Substitutions in a minibinder against a DNA mismatch endonuclease

The target is the DNA mismatch endonuclease (patch repair protein) from Actinomycetes.

Target sequence: MALLSNESWASSEHARATMRANRSRDTRPELLVRRELHRRGRRFRVNLRPLADDRRRTVDIAFTRLKLVVHIDGCFWHGCPDHFVPPKTNPEYWKQKIARNQQRDLDTDQRLRSAGWTVLRFWEHEAPMSVVEGVEAQIRRMETRITRR

Starting binder sequence: DDEFLEDMKMYIVSKLGGDKLSEKQVKKILKKFKKFVKKQKKKSKSDDPFSDSEKMNLLVEFVDSL

Co-folded model of the target and the binder:
């Protein structure tokens, strides 16, 4: 065993880095976004069901005073063009399921916009801080319009 | 939600069912998934419940790790 101490140290440091990375990967992207928005002093509702005609439609984050909705879409369930891979079995079932989910998303967003909401959608694969910055930029735009009145 | 449960079952069968999973085996996997979700909830240290979207993403992670 050449340089057991060196190999052991490097292996241990790599293993600790992997464990730290796995913990970071285990923290859900939606939760990371909510935590950072909350740390910045933002107030919002989570898992709001704003559509009276379909109470099963949940929005991930809602700023009710601003009428701003933010969705963070799972790459599998919403058909991310970069990351969706259908399961090997039942691929036509999954293609149809994902297409129905995407149509449901479009319908939900249209209904929200008709009710005066602004709607943002992000993928879960987007960096949480980039998502937060996008939300903050939208909030600032909406607050600027309100302040001018 | 019957659609949510059916989506979970179908994902399990589609990813693992190359060997034809029984309904009993699917139920066992779902029970293990519920335990996994509880562990993830404790790790999150958040009072907010997981959304259905978050649970579905956790299902993908759990099943793909088997």
């Amino acid at each position: 065993m050449a340089l057991l101490s060196n190999e052991s140290w490097a292996s241990s440091e790599h293993a600790r880095a992997t464990m730290r990375a796995n913990r970071s990967r285990d923290t859900r992207p939606e939760l990371l976004v909510r935590r950072e928005l909350h740390r910045r002093g933002r107030r919002f509702r989570v898992n709001l069901r704003p559509l009276a005609d379909d109470r099963r439609r949940t929005v991930d984050i809602a700023f009710t005073r601003l009428k701003l909705v933010v969705h963070i879409d799972g790459c599998f369930w919403h058909g991310c063009p970069d990351h969706f891979v259908p399961p090997k079995t039942n691929p036509e079932y999954w293609k149809q399921k994902i297409a129905r989910n995407q149509q449901r998303d479009l319908d939900t967003d249209q209904r929200l916009r008709s009710a005066g909401w602004t709607v943002l959608r992000f993928w879960e694969h987007e960096a949480p801080m980039s998502v937060v910055e996008g939300v903050e930029a939208q909030i600032r735009r909406m607050e600027t319009r309100i302040t001018r009145r | 939600d019957d659609e949510f449960l059916e989506d979970m079952k179908m994902y399990i069968v589609s990813k693992l069912g190359g060997d034809k999973l029984s309904e009993k085996q699917v139920k066992k996997i779902l029970k293990k998934f519920k335990k996994f979700v509880k562990k993830q909830k404790k790790k999150s240290k958040s009072d907010d419940p997981f959304s259905d979207s978050e649970k579905m993403n956790l299902l993908v992670e759990f099943v793909d790790s088997l």

All structures and binding outcomes here are predicted by computation, and none has been measured.

Taken alone, the D52E variant may well bind about as tightly as the starting design. Binder position 52, in helix 3, has no stable target contact with either acid, although the pose shifts. The starting sequence remains the working design.

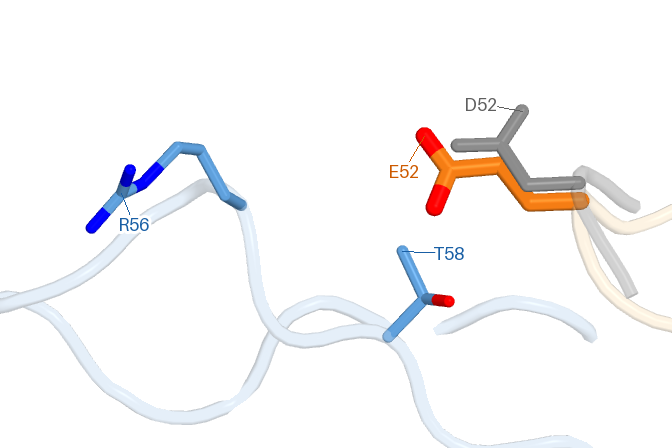
D52E with target Arg56 and Thr58, showing the old side chain in gray, the new one in orange and target residues in blue. These views use one predicted model apiece and draw its polar contacts as dashes; the text follows the consensus of the predictions, so the two can differ.

Against the target, the D7W+Q40K+F50W+L58N form is predicted to perform far worse than the working design. Binder Asp7 normally rests on target Trp77 and pairs with Lys97, while the other three binder residues lie at target Arg28. Losing a salt bridge and putting lysine near arginine could both hurt, but the variant has no reliable pose and no single substitution can be blamed.

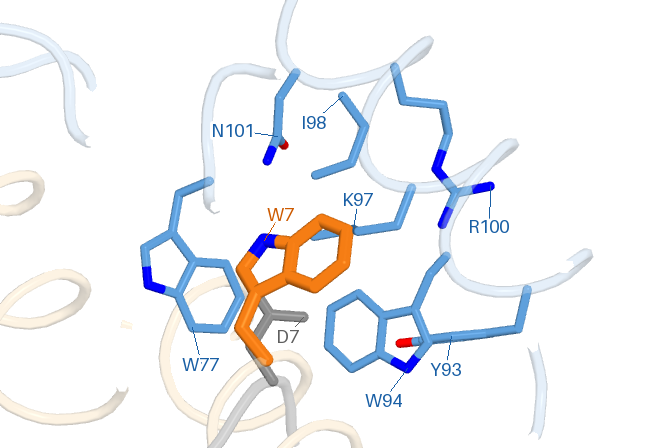
D7W laid onto the earlier pose, with target Trp77, Tyr93, Trp94 and Lys97.

For Y11P+E54D+L58Q+E61Q, predicted binding goes down sharply. In the working design, Tyr11 of helix 1 nestles against target Phe76, Trp77, Pro87 and Trp94. Proline removes that ring and tends to break helices, making it a plausible culprit, though its effect is not isolated and the variant cannot be placed with confidence.

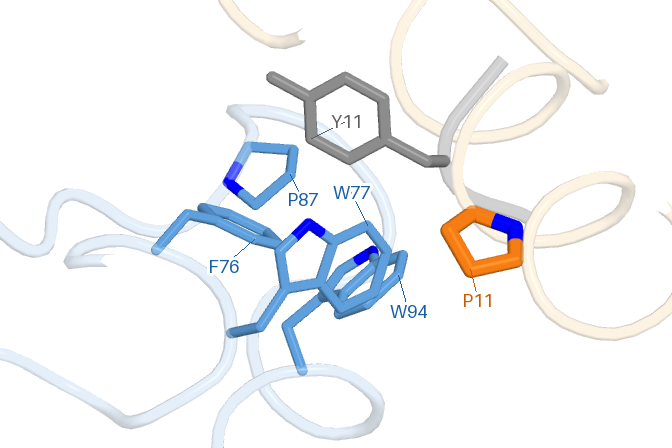
Y11P laid onto the earlier pose, with target Phe76, Trp77, Pro87 and Trp94.

Given S14Y, the variant is expected to fall short of the working design. Binder Ser14, in helix 1, hydrogen-bonds to target Asn90 and Trp94 and has a backbone hydrogen bond with Thr89. Tyrosine lies against target Phe76 and Pro87 in a shifted pose and makes none of these bonds, suggesting that the site suits a small polar residue.

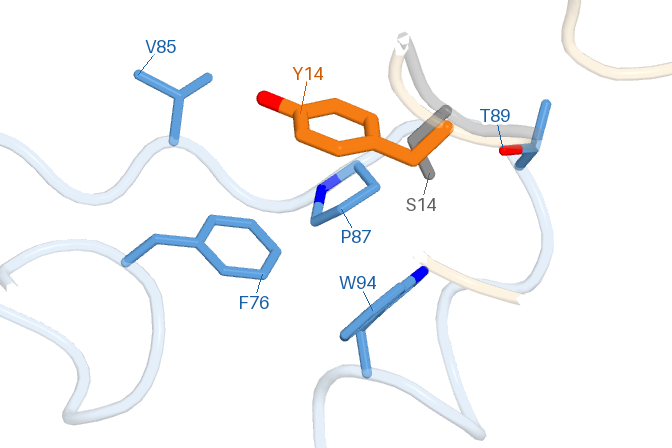
S14Y with the old binder laid onto the new pose, beside target Phe76, Pro87, Thr89 and Trp94.

For Q40E, the computed call is improved binding. Binder Gln40, in helix 2, only grazes target Arg28, whereas glutamate forms a salt bridge with it. The two side chains are nearly the same size, so the added charge probably explains the gain. Q40E joins the working design.

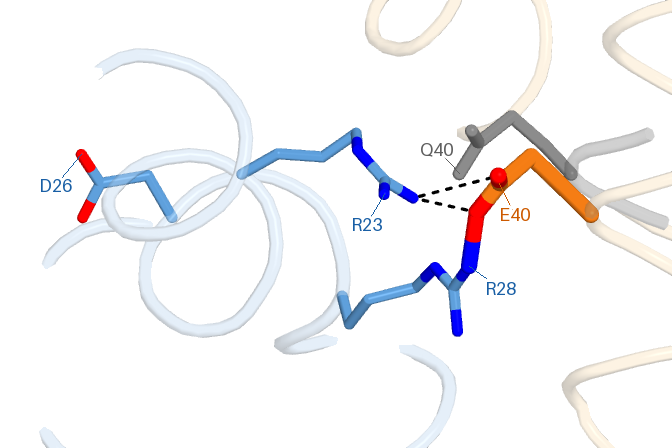
Q40E with target Arg23, Asp26 and Arg28.

Carrying E3W+S14N+P49D+S53Y, the binder is predicted to bind much less readily. The substitutions remove the acid with which binder Glu3 pairs with target Lys97 and Arg104, replace the hydrogen-bonding binder Ser14, and alter two lightly contacting positions. No dependable pose emerges to show which change matters.

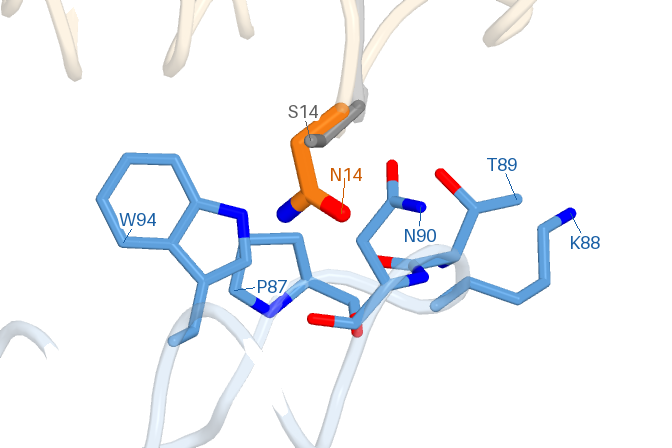
S14N laid onto the earlier pose, with target Pro87, Thr89, Asn90 and Trp94.

Taken alone, E54D is predicted to bind about as tightly as the working design. The shorter acid in binder helix 3 keeps both the salt bridge to target Arg34 and the unfavorable closeness to target Glu30. The balance of charges appears unchanged, and Glu54 stays in the binder.

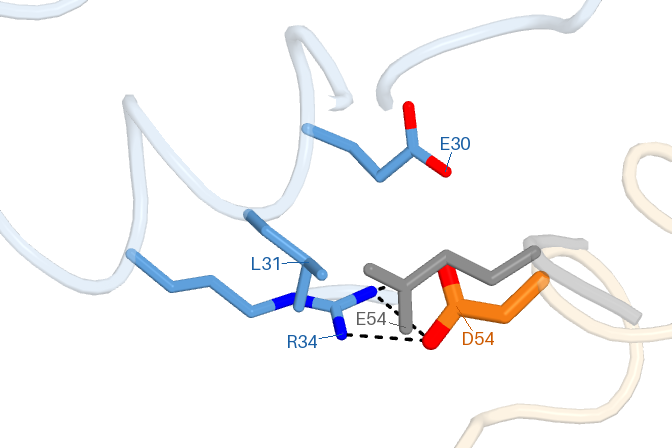
E54D with target Glu30, Leu31 and Arg34.

Against the target, the E61D form is modelled on a par with the working design. Binder Glu61, in helix 3, has no lasting contact, while aspartate pairs with target Arg28. The new bridge brings no clear benefit, perhaps because binder Glu40 already engages that arginine, and it is not kept.

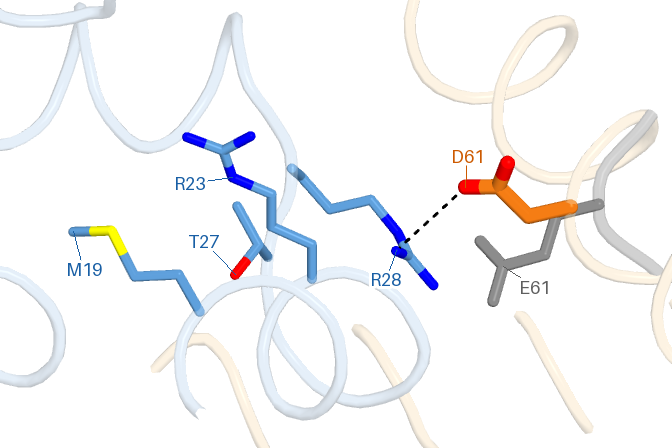
E61D with target Met19, Arg23, Thr27 and Arg28.

With E61P, predicted binding stays put. Proline finds no stable partner, and the pose shifts so that binder Phe4 meets target Trp77 while binder Glu40 loses target Arg28. Such gains and losses may cancel, and the working design stands.

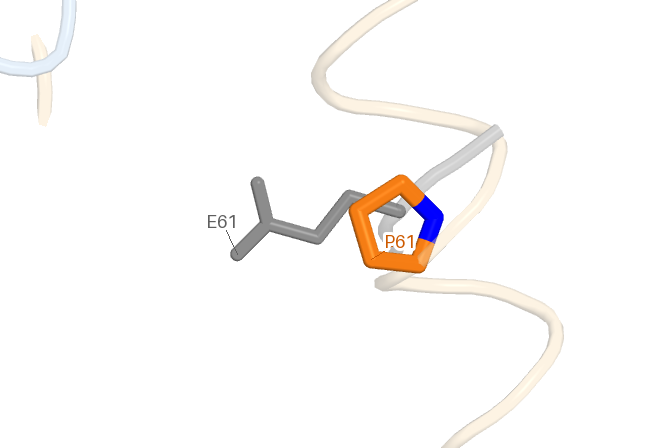
E61P with the old binder laid onto the new pose and no target residue near enough to draw.

Given S65L, the variant is expected to roughly equal the working design. Near the end of helix 3, leucine reaches target Met19, where serine had no regular contact. The pose also moves, costing binder Met56 its backbone hydrogen bond with target Trp77, among other changes that may offset the hydrophobic contact. S65L is set aside.

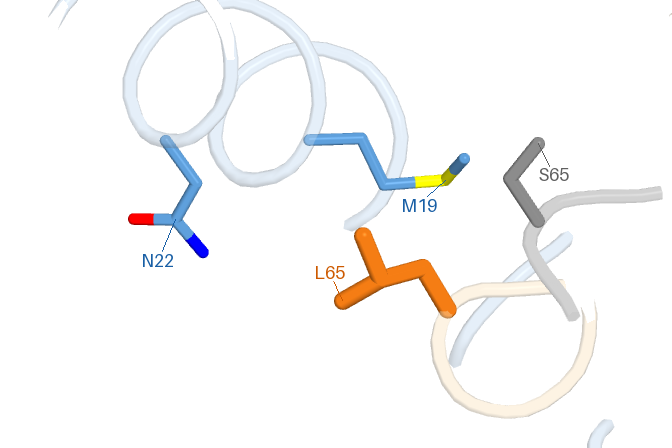
S65L with target Met19 and Asn22.

For D7I+K15F+S53Y+S65M, the computed call is greatly weakened binding. Isoleucine cannot reproduce the salt bridge from binder Asp7 to target Lys97, and rings replace binder Lys15, which lay on target Pro87, and the small binder Ser53. Lost charge pairing or crowding could be responsible, but the pose is too uncertain to tell.

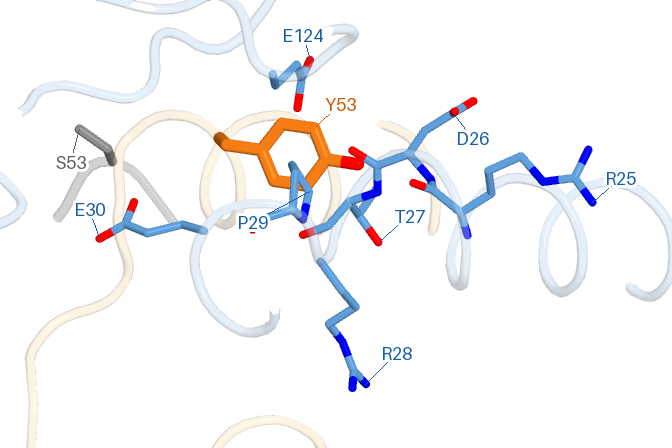
S53Y laid onto the earlier pose, with target Arg25, Arg28, Glu30 and Glu124.

Carrying F36M, the binder is predicted to bind far less readily. Binder Phe36, in helix 2, has no persistent target contact, yet the variant lacks a credible pose. The contacts do not explain this, although the ring may support the binder's own fold.

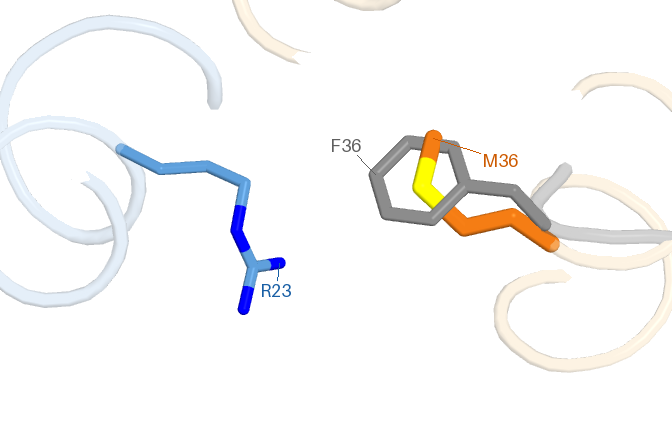
F36M laid onto the earlier pose, with target Arg23.

Taken alone, N57S is predicted to bind more tightly than the working design. Binder Asn57, in helix 3, only brushes target Gly74, Trp77 and Glu124. Serine hydrogen-bonds to that glutamate, so its shorter side chain seems to place a donor better. The binder's loop also gains contacts with target Val46 and Asn47. N57S is carried forward.

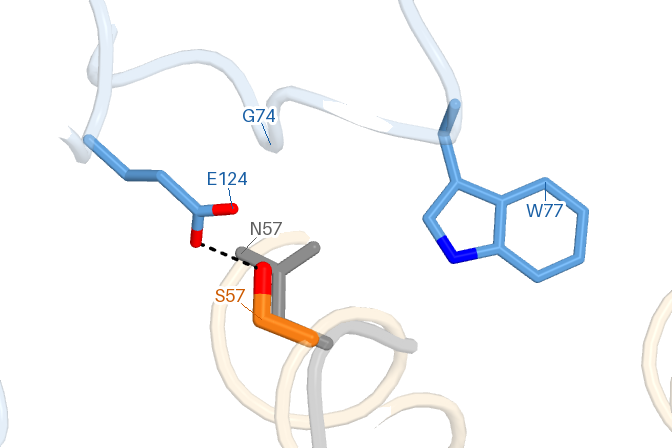
N57S with target Gly74, Trp77 and Glu124.

Against the target, the E54Q form is predicted to perform far worse than the working design. Glutamine sits against target Glu30 and Leu31 but gives up the salt bridge to Arg34 and the hydrogen bond to the Leu31 backbone. Binder Ser14 also loses its bond to target Asn90. In this setting, the losses apparently outweigh relief from the repulsion between acids.

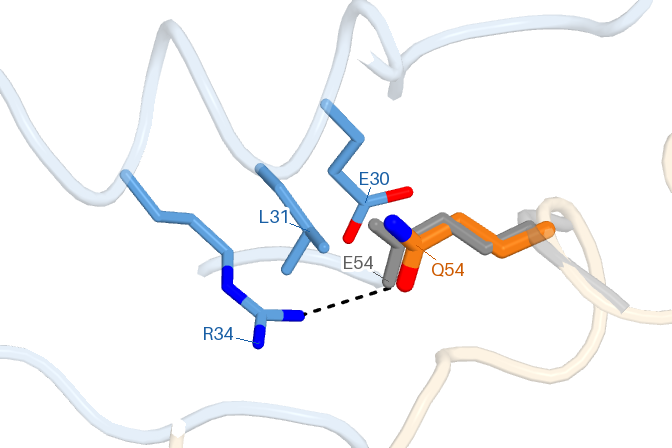
E54Q with target Glu30, Leu31 and Arg34.

With D64A, predicted binding holds level. Neither aspartate nor alanine at this late helix 3 position contacts the target consistently, which fits the neutral result. The working design is unchanged.

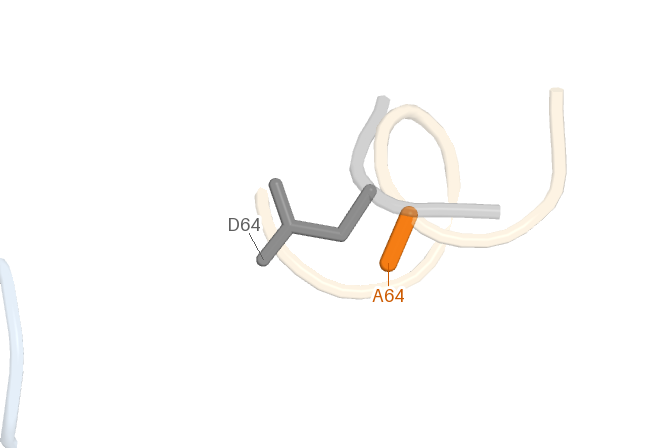
D64A, with no target residue near enough to draw.

Given S46T+D52E+E54Q+D64A, the variant is expected to surpass the working design. Binder Gln54 now hydrogen-bonds to target Glu30, replacing a like-charge pairing at the cost of the Arg34 bridge. The other new binder residues make only glancing contacts: Thr46 in the loop with target Leu31 and Arg34, Glu52 with target Trp77 and Arg104, and Ala64 with target Met19. The pose shifts, bringing binder Phe4 onto target Trp77 and letting binder Asp7 bond to target Tyr93, while binder Tyr11 leaves Trp77. This new seating may explain why E54Q is tolerated here, but the gain belongs to the set. All four enter the working design.

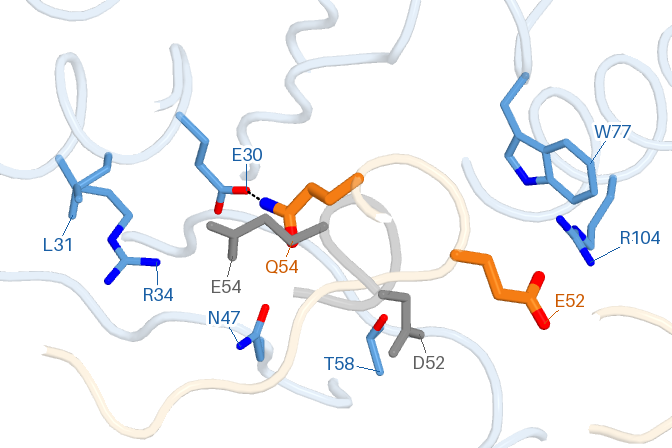
E54Q and D52E with target Glu30, Arg34, Asn47, Thr58, Trp77 and Arg104.

For E61K, the computed call is essentially unchanged binding. Binder Glu61 now bridges target Arg25 and Arg28, whereas lysine merely skims target Thr27, and binder Glu40 loses its bridge too. Binder Phe50 gains contact with target Arg28, but the contacts do not readily explain why reversing the charge is tolerated. Glu61 is retained.

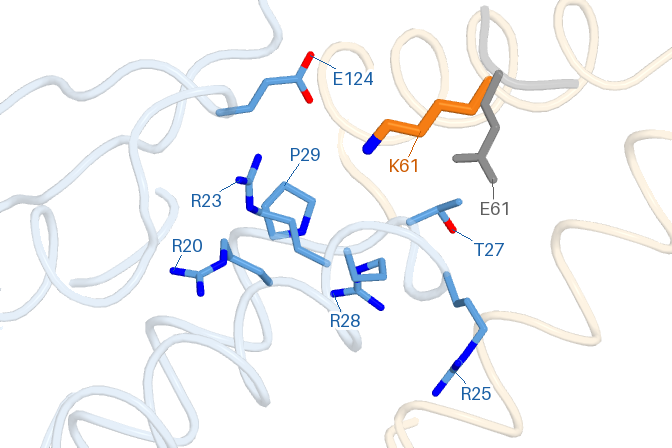
E61K with target Arg25, Thr27 and Arg28.

Carrying S53M, the binder is expected to bind much less readily. Binder Ser53, in helix 3, lies against target Trp77 and hydrogen-bonds to target His78 and the Gly74 backbone. Methionine touches both rings but makes neither bond, and the pose shifts. The site probably needs the small hydroxyl more than extra hydrophobic surface.

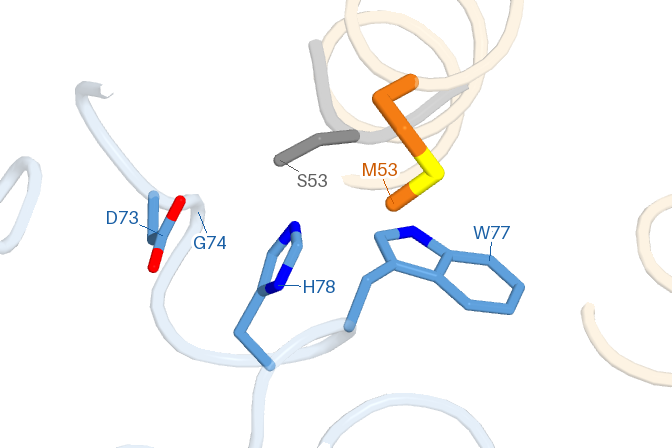
S53M with target Asp73, Gly74, Trp77 and His78.

Taken alone, E61S is predicted to bind about as tightly as the working design. Serine loses the bridges to target Arg25 and Arg28, and again binder Glu40 releases Arg28 as binder Phe50 settles against it. The bridges from position 61 thus appear dispensable. The substitution is not adopted.

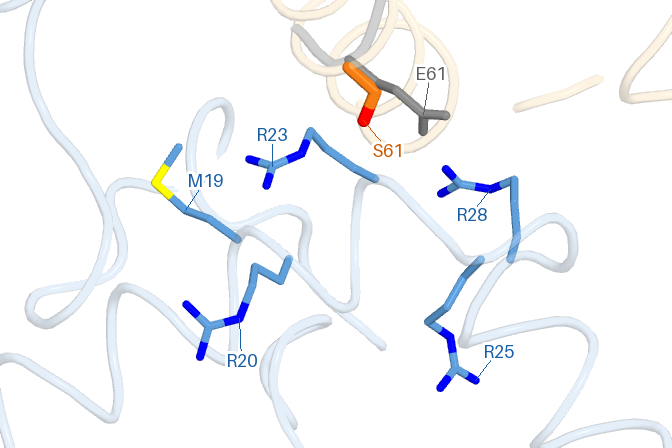
E61S with target Arg23, Arg25 and Arg28.

The best design overall is Q40E+S46T+D52E+E54Q+N57S+D64A. It is predicted to bind far better than the start, with a confidently modelled interface.

Final binder sequence: DDEFLEDMKMYIVSKLGGDKLSEKQVKKILKKFKKFVKKEKKKSKTDDPFSESQKMSLLVEFVASL

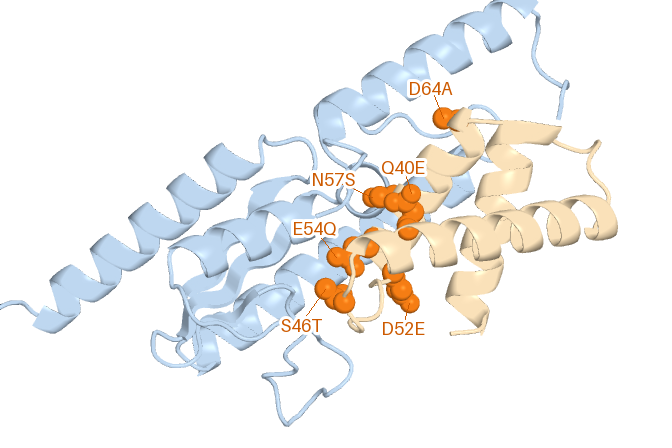
The whole final complex, with the target in pale blue, the binder in pale orange and side chains that differ from the start as orange spheres.

The predictions favor a binder whose helix 1 covers the target's aromatic patch of Phe76, Trp77, Tyr93 and Trp94 with large hydrophobic or aromatic side chains, here binder Phe4, Met10 and Tyr11, joined by Met56 and Val60 from helix 3. Acids at binder positions 3 and 7 pair with target Lys97. These roles rest on modelled contacts, since none of these positions is changed alone.

Single substitutions give firmer support to small hydrogen-bonding residues: binder Ser14 for target Asn90 and Trp94, binder Ser53 for target Gly74 and His78, and binder Ser57 for target Glu124. Glutamate is favored at binder position 40, facing target Arg28. Binder position 54 suits an acid paired with target Arg34, or glutamine bonded to target Glu30 when S46T, D52E and D64A accompany it. Binder positions 61, 64 and 65 tolerate the single changes tried. The predictions argue against bulky residues at 14 and 53, against swapping binder Phe36 for methionine, and against neutralizing position 54 on its own.